# Designing a minibinder against a yippee-like protein

A tyrosine flanked by two lysines sits on a helical stretch of our target, a yippee-like protein from flowering plants (Mesangiospermae). Together with a loop and strand from earlier in the chain, it forms the site for a 91-residue helical minibinder. Every structure and binding outcome here is a computer prediction, not a measurement.

Target sequence: MGRLFVVNLEGQIYSCKFCRTHLALYEDIISKSFHSRHGKAYLFNKVVNVCLGKIEERLMMTGMHTVADIFCVGCGSMVGWKYETAHEKNQKYKEGKSVLERFKVLGPDESSHWGVSHEADAGGSEGDDV

Starting binder: GLREEIEKEIEEIYNLVSSERFAGHRRFQRNGRAKLRQILQRFQSSGDAEKVIKDLEDLRKIVFRADLEEEDADLLYGKIYVIIEDLKELQ

Co-folded model of the target and the binder:
């Protein structure tokens, strides 16, 4: 196989929905309460196997931020964004953290043979995207 | 001073968690208040910033488990972050 997977994660893995490249661990979720205009999103302390797009300023509900879209290295799909800076002190907890859009990824239970796992999907809105 | 500001910040989170804003999240309110009482008591008695930061990280986990709406979670994470940064400056 000629495909590059520069980081292999172990544990409860979130992976790219389209190519199954590992993107993040459940243990690194900071918040499940984020949203994009397309649905639920999760803020992660660390995301791997992504490329950053152009850094740009965006005015968000919580103020001005600089962010970059992030793309899966395996297939090039846009999977979320990374916060570079936040202007407001109470928003700086996001700096260096990345958001994955829930409908762009498969959670730990969704990549198993059980498919209908109760914990990740039953915990609320994770299953409503899929 | 900074120490008095940190106490005020901890009390503000306690009042926020106890408020009507979170009335629909009773387990979160109970667990959050318990942790915040521990945080305030430890800060007032010892001022051990490292232990108080650890307690605040535990509070962040309580917020995470509560499945709050985005605005509510963001507010709490932001306030926790500010206290942690102020505690780091106290050291």
């Amino acid at each position: 196989m000629g495909r590059l997977f520069v980081v292999n994660l172990e544990g409860q893995i979130y992976s790219c929905k389209f190519c199954r490249t590992h993107l993040a661990l459940y243990e690194d979720i900071i918040s499940k309460s984020f949203h994009s205009r397309h649905g639920k999103a999760y803020l992660f302390n660390k995301v791997v196997n992504v490329c950053l797009g152009k850094i740009e300023e965006r005015l968000m509900m919580t103020g001005m931020h600089t962010v970059a879209d992030i793309f899966c290295v395996g297939c090039g799909s846009m999977v979320g964004w990374k916060y570079e800076t936040a202007h407001e002190k109470n928003q700086k907890y996001k700096e260096g953290k990345s958001v994955l859009e829930r409908f762009k990824v498969l959670g730990p239970d969704e990549s198993s043979h059980w498919g209908v796992s109760h914990e990740a999907d039953a915990g609320g809105s994770e299953g409503d995207d899929v | 001073g900074l120490r008095e500001e940190i106490e005020k910040e901890i009390e503000e989170i306690y009042n926020l968690v106890s408020s009507e804003r979170f009335a629909g999240h009773r387990r979160f309110q109970r667990n959050g208040r318990a942790k915040l009482r521990q945080i305030l008591q430890r800060f007032q008695s010892s001022g051990d910033a490292e232990k108080v930061i650890k307690d605040l990280e535990d509070l962040r986990k309580i917020v995470f488990r509560a499945d709050l709406e985005e605005e509510d979670a963001d507010l709490l994470y932001g306030k926790i972050y500010v206290i942690i940064e102020d505690l780091k400056e106290l050291q």

Each design applies swaps to the parent, the best binder so far, and is judged against it. Swapped residues are always the binder's; the partners they touch are the target's.

## The target loop around Ser33

Problem: Phe64, on the binder's third helix, lies against target Ile29 through Lys32, while Ile13 and Ile62 have no steady partners. What does I13L/I62L/F64N do?

Solution: The modelled interaction gets much weaker, and no reliable complex emerges. Small, polar asparagine probably cannot replace the ring's packing, though the other swaps may contribute.

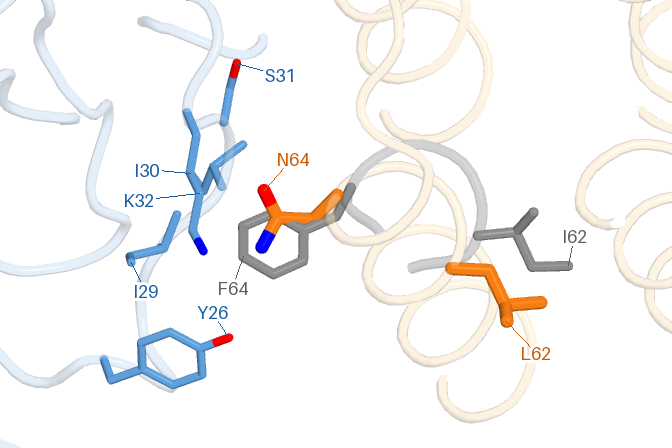
F64N/I62L near target Ile29 to Lys32, with old side chains gray, new ones orange and target residues blue. Here and below, any dashes link polar atoms that lie close in one sampled model; the discussion ignores those that don't recur across predictions.

Problem: Binder loop residue Leu68 makes a backbone hydrogen bond to Ser33. On the fourth helix, Glu70 touches Ser33 and Phe34 and hydrogen-bonds to His35, Ala73 grazes Ser31 and Ser33, and Tyr77 meets Ser31, Tyr93 and the Ile30 backbone. How does L68F/E70Q/A73M/Y77W fare?

Solution: It is expected to be a far weaker binder, with no dependable placement. Three enlarged side chains may crowd the interface.

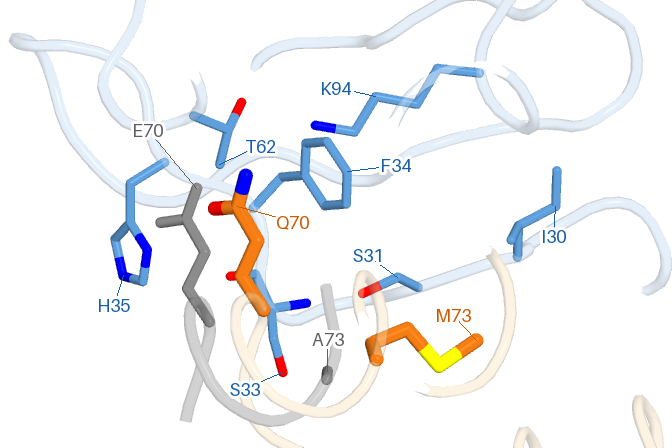
E70Q/A73M beside target Ser31, Ser33, Phe34 and His35.

Problem: What about E70Y alone, replacing the glutamate that hydrogen-bonds to His35?

Solution: This is predicted to boost binding greatly, and the design becomes the parent. The binder shifts, and Tyr70 rests on Ser33 and Phe34 while hydrogen-bonding to Lys94. Its ring and hydroxyl plausibly link the two halves of the site.

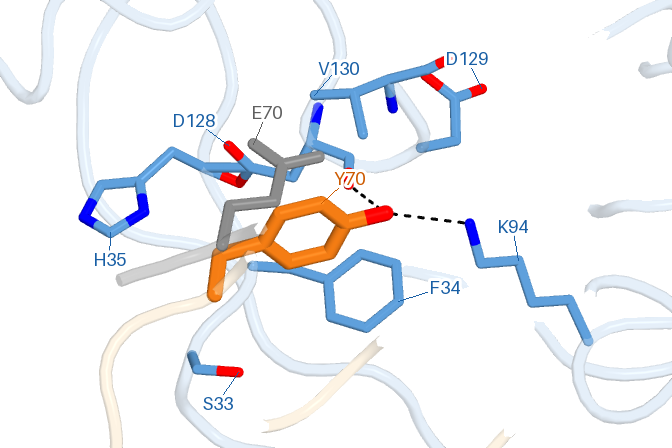
E70Y with target Ser33, Phe34, His35 and Lys94.

Problem: Phe64 covers the Ile29 loop, Gly78 skims Asn90 and Tyr93, and Val82 contacts Lys89 and Asn90. What follows from F64Y/G78S/V82L?

Solution: The predicted effect is strongly negative, leaving the binding mode uncertain. Each swap adds bulk, perhaps where there is little room.

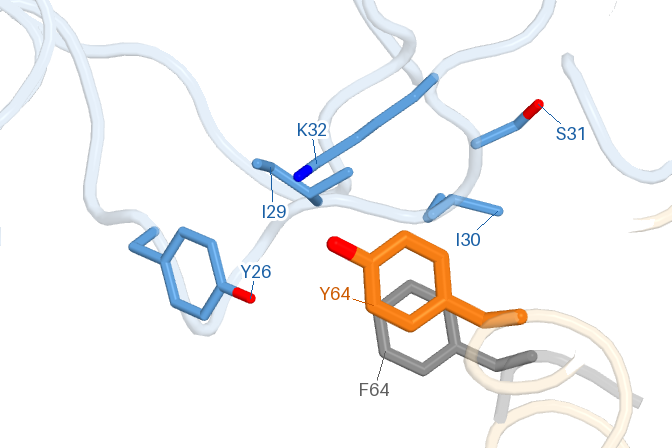
F64Y next to target Ile29 to Lys32.

## The fourth helix and its surroundings

Problem: Arg65 has no steady partner, Glu69 and Ala73 brush Ser33, and Tyr81 leans on Lys92 and Tyr93. What comes of R65Y/E69D/A73L/Y81F?

Solution: The modelled interaction gets stronger, making this the parent. Leu73 reaches Ser31, and Phe81 keeps both partners. Tyr77 moves its packing from Ser31 to Ile30, and Phe64 releases Lys32. Better filling at 73 may help, but no swap is isolated.

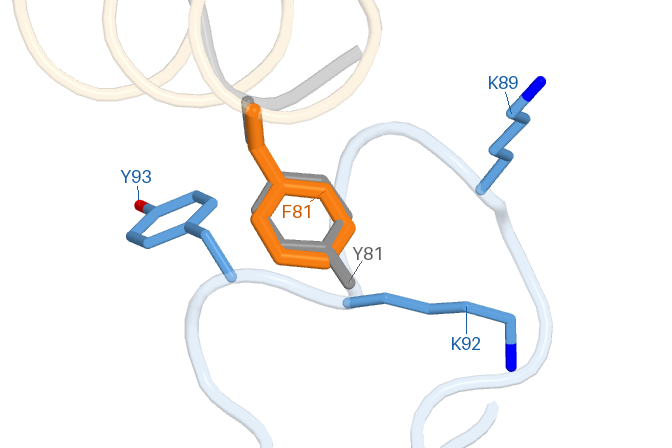
Y81F beside target Lys89, Lys92 and Tyr93.

Problem: Tyr70 now touches Ser33, Phe34, His35, Thr62 and Val130 and bonds to Lys94. Leu68's backbone holds Ser33, and Asp86 forms a salt bridge with Lys89. How does L68V/Y70F/D86N compare?

Solution: It is predicted to bind more weakly. Val68 keeps the backbone bond, and Phe70 still packs, exchanging His35 and Val130 for Gly127 and Asp128. However, the Lys94 bond disappears and neutral Asn86 hardly meets Lys89; either loss could explain the decline.

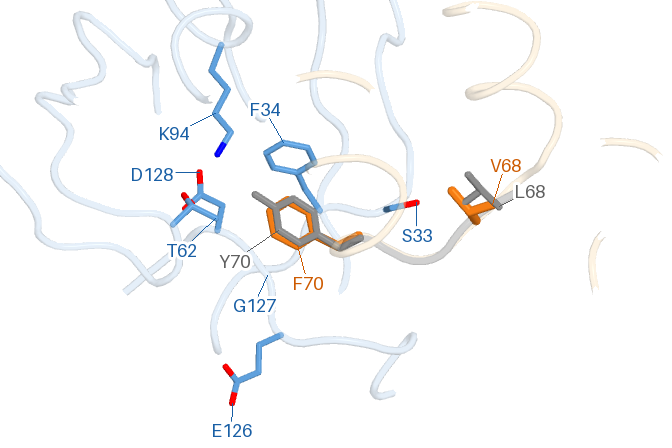
Y70F/L68V near target Ser33, Phe34, Thr62 and Lys94.

Problem: Tyr70 bonds to Lys94, Tyr77 to the Ile30 backbone and Asp86 to Lys89, while Phe81 rests on Lys92 and Tyr93. What does Y70H/Y77F/F81W/D86L bring?

Solution: Predicted binding drops sharply, with no trustworthy arrangement. Disturbing three polar links together is a likely cause.

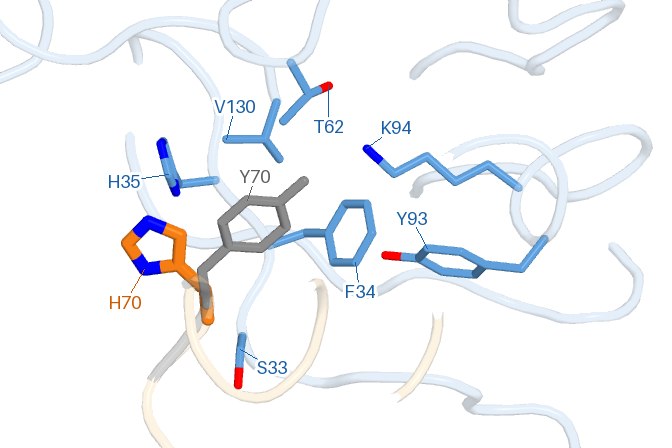
Y70H laid onto the parent's pose, near target Ser33, Phe34 and Lys94.

Problem: Leu16, on the first helix, makes no steady target contact. What is the effect of L16V?

Solution: The design is expected to be a much weaker binder. Val16 has no steady partner either, and Tyr70 loses Val130, which hardly explains so large a change. A shorter, branched side chain might unsettle the binder's own fold.

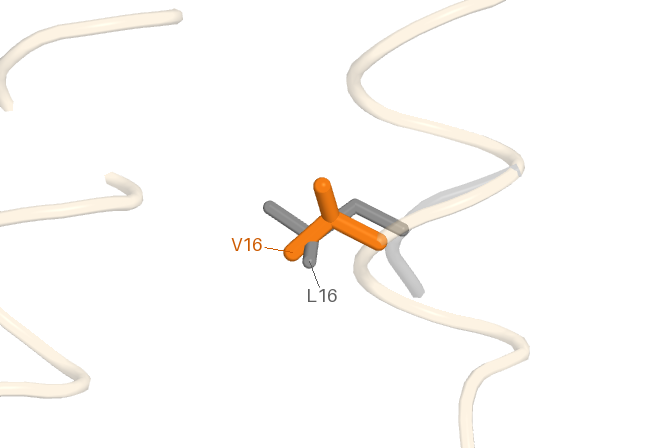
L16V, with no target residue close enough to draw.

Problem: Arg3 lacks a steady partner, Asp69 grazes Ser33, and Leu73 sits on Ser31. Where does R3Y/D69R/L73M lead?

Solution: It is predicted to bind more tightly and takes over as parent. Met73 spans Ser31, Ser33 and Phe34, while Tyr3 and Arg69 add no contacts. Flexible methionine may fit this surface better, although the credit could be shared.

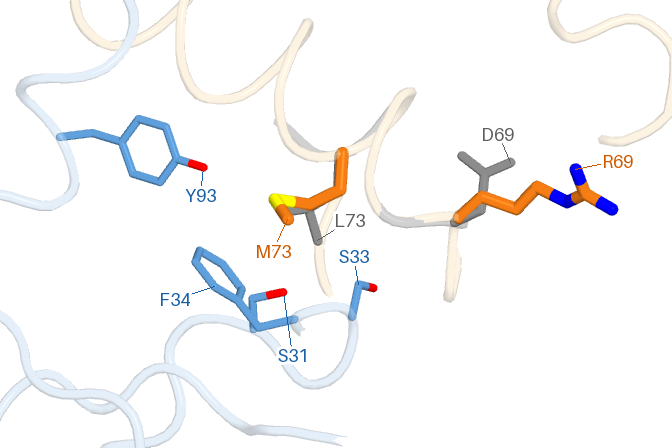
L73M/D69R with target Ser31, Ser33 and Phe34.

Problem: Glu11 has no steady partner and Arg69 skims Ser33, while Tyr70 and Met73 both cover Ser33 and Phe34. What happens with E11K/R69S/Y70E/M73A?

Solution: The modelled interaction gets far weaker. Glu70 bonds to His35 but lacks Thr62, Val130 and Lys94; Ala73 only brushes Ser33; Tyr77 slips from Ile30 to Ser31. Lost central packing probably matters.

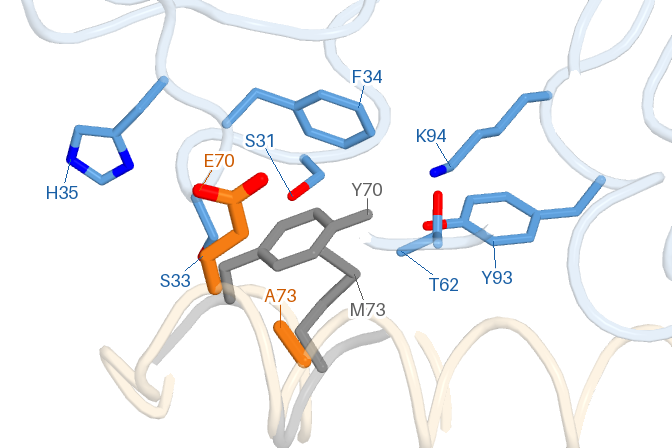
Y70E/M73A near target Ser33, Phe34, His35 and Lys94.

Problem: What if those two residues over Phe34 change along with Phe81, which touches Lys92 and Tyr93, giving Y70E/M73A/F81Y?

Solution: This too is predicted to diminish binding greatly. Tyr81 keeps its partners, Glu70 bonds to the His35 backbone, and Ala73 makes little contact. Suspicion falls on the two swaps shared with the previous design.

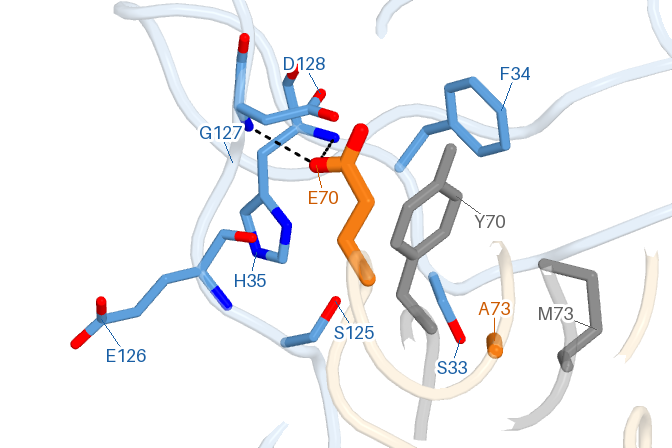
Y70E/M73A beside target Ser33, Phe34 and His35.

## The center and flanks of the interface

Problem: Phe64 now lies on Ile29, Ile30 and Ser31. What does F64L do by itself?

Solution: The predicted effect is strongly negative, and the binder finds no convincing position. Leucine is also nonpolar, so the ring's size and flat shape seem to matter.

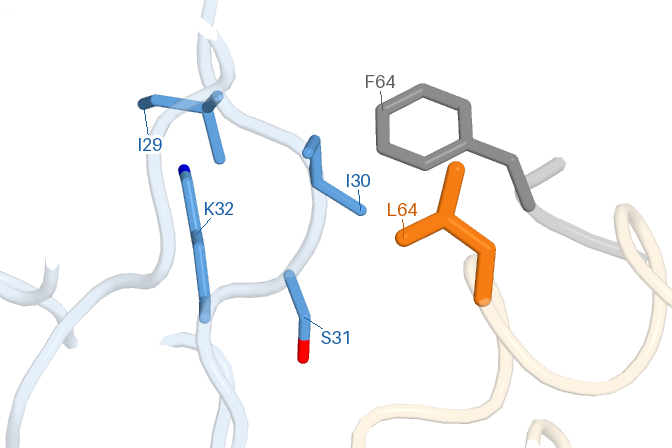
F64L against target Ile29 to Lys32.

Problem: Leu68 holds Ser33 through its backbone, while Phe81 and Val82 contact the helix carrying Lys89 and Tyr93. How does L68I/F81Y/V82I fare?

Solution: It is expected to bind far more weakly, its placement unresolved. Tyr81 has fitted in other complexes, so the isoleucines may be responsible, but the contacts do not settle this.

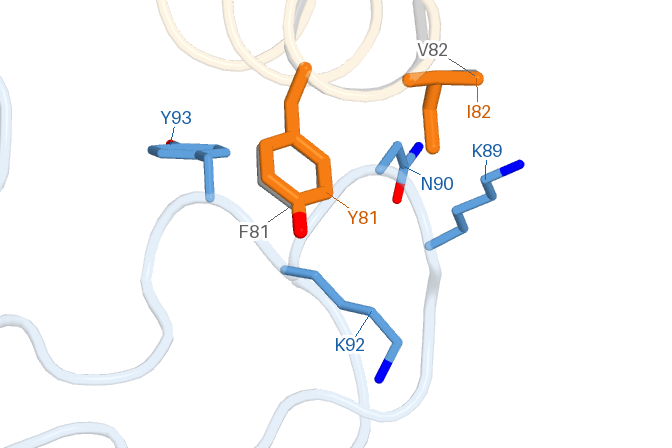
F81Y/V82I laid onto the parent's pose, near target Lys89, Asn90, Lys92 and Tyr93.

Problem: Arg69 skims Ser33, Tyr70 reaches Lys94, and Met73 covers Ser31, Ser33 and Phe34. What about R69S/Y70E/M73A, leaving Glu11 in place?

Solution: The modelled interaction again gets much weaker, so the earlier loss did not require E11K. Glu70 regains both original hydrogen bonds to His35, which apparently cannot replace what tyrosine and methionine supply.

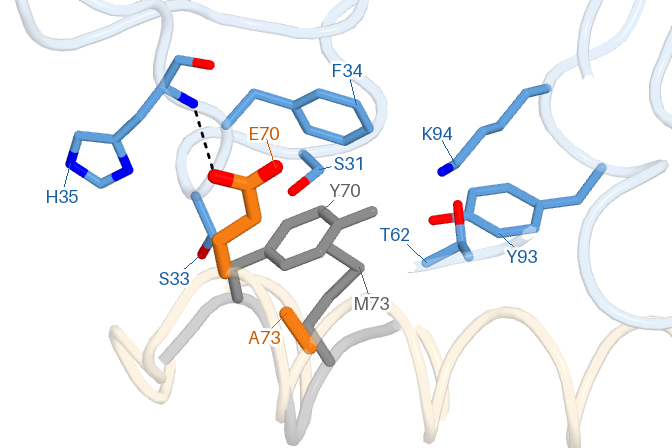
Y70E/M73A among target Ser31, Ser33, Phe34, His35 and Lys94.

Problem: Asp74 hydrogen-bonds to Gln91 and Tyr93 and pairs with Lys94. Phe64 and Tyr77 both touch Ile30. What results from F64Y/D74L/Y77V?

Solution: A much weaker binder is expected, with no credible docking. Leucine cannot make aspartate's polar bonds, and valine is probably too short to span Ile30 and Tyr93.

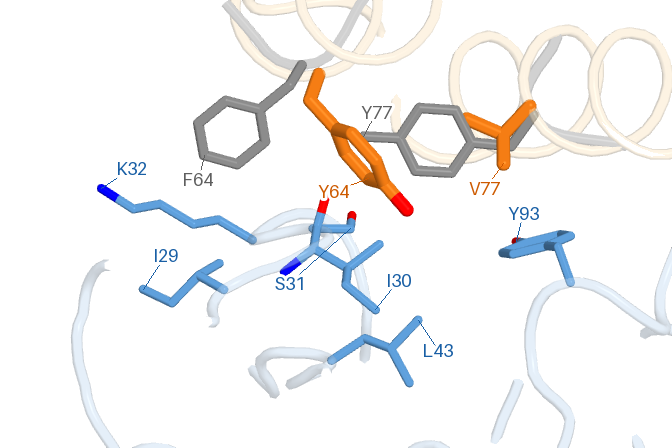
F64Y/Y77V laid onto the parent's pose, near target Ile29, Ile30 and Tyr93.

Problem: Arg60 grazes Ile30, Phe64 rests on that loop, and Phe81 meets Lys92 and Tyr93. How does R60K/F64Y/F81L compare?

Solution: Predicted binding falls steeply, and the complex is poorly defined. Tyrosine's hydroxyl may fit badly beside the isoleucines, though F64Y is never tested alone.

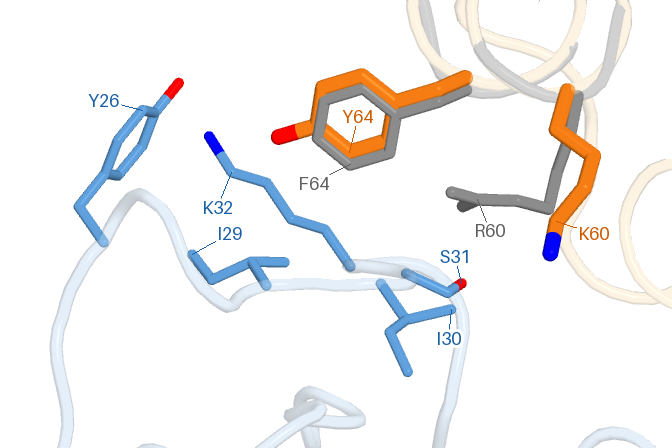
F64Y/R60K laid onto the parent's pose, beside target Ile29 to Lys32.

Problem: Glu5 has no steady partner, Phe64 covers Ile29 to Ser31, and Phe81 touches Lys92 and Tyr93. What does E5K/F64H/F81Y do?

Solution: It is predicted to diminish binding severely, leaving no clear pose. Histidine's smaller, polar ring may suit the isoleucines poorly.

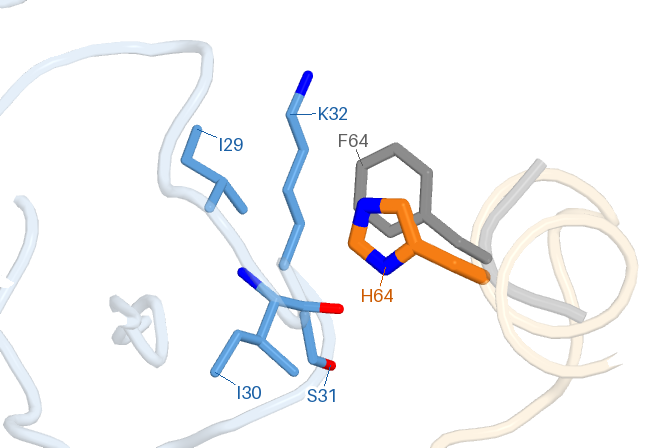
F64H laid onto the parent's pose, by target Ile29 to Lys32.

Problem: Phe64 and Met73 line the target loop, Asp74 pairs with Lys94, and Tyr77 spans Ile30 and Tyr93. What follows from F64G/M73W/D74S/Y77T?

Solution: The predicted effect is heavily negative, without a reliable complex. Two rings and a charge vanish as a bulky tryptophan arrives, and any of these could contribute.

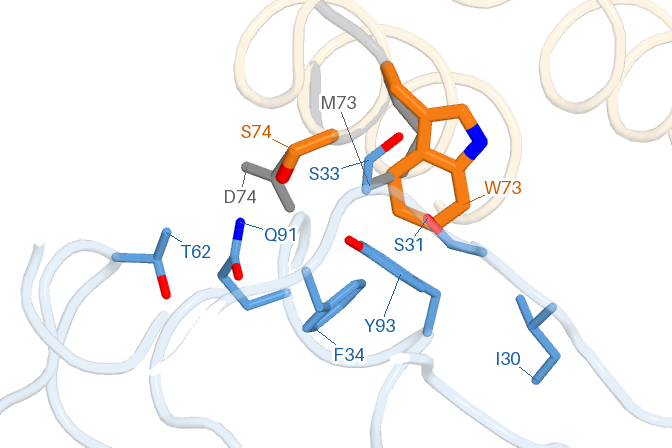
M73W/D74S laid onto the parent's pose, near target Ser33, Phe34, Gln91 and Tyr93.

Problem: Arg60 brushes Ile30, while Asp74, Gly78 and Val82 face the helix from Lys89 to Lys94. What about R60L/D74K/G78L/V82E?

Solution: It is predicted to bind much more weakly, with no settled placement. Lys74 could repel target Lys94, and Leu78 could collide with Asn90 or Tyr93.

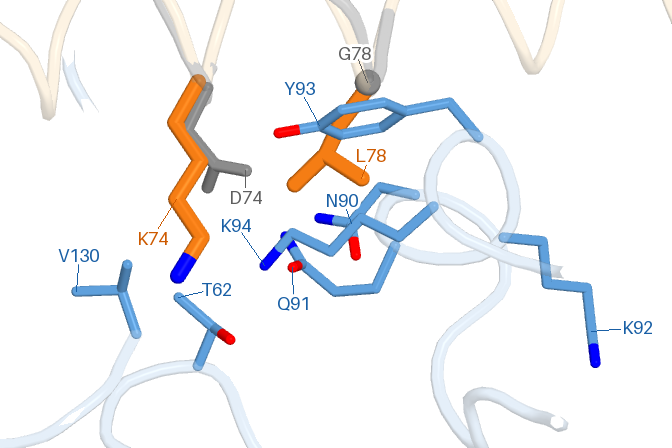
D74K/G78L laid onto the parent's pose, near target Asn90, Tyr93 and Lys94.

## What the target asks of a binder

The best design carries E70Y, then R65Y/E69D/A73L/Y81F, then R3Y/D69R/L73M. It has a confidently modelled interface and is predicted to bind far more tightly than the start.

Best binder: GLYEEIEKEIEEIYNLVSSERFAGHRRFQRNGRAKLRQILQRFQSSGDAEKVIKDLEDLRKIVFYADLRYEDMDLLYGKIFVIIEDLKELQ

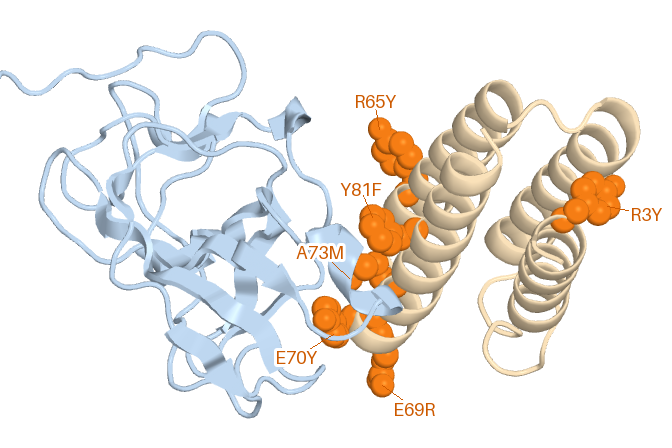
The whole complex, with the target pale blue, the binder pale orange and side chains that differ from the start as orange spheres.

The predictions favor phenylalanine at binder position 64 against target Ile29 and Ile30, and tyrosine at 70, packing on Phe34 while bonding to Lys94. Single swaps support both choices.

The remaining evidence comes from contacts and combined swaps. It favors a long, flexible side chain such as Met73 over Ser31, Ser33 and Phe34, with Leu68's backbone holding Ser33. Tyr77 links Ile30 to Tyr93, and a ring at 81 covers Lys92 and Tyr93. Compact Gly78 and Val82 sit near Asn90, while acidic Asp74 and Asp86 answer Lys94 and Lys89.

The models argue against replacing Phe64, returning to glutamate at 70 and alanine at 73, removing those acidic charges, or adding bulk at 78 and 82. They also favor keeping Leu16, even though it makes no steady contact with the target.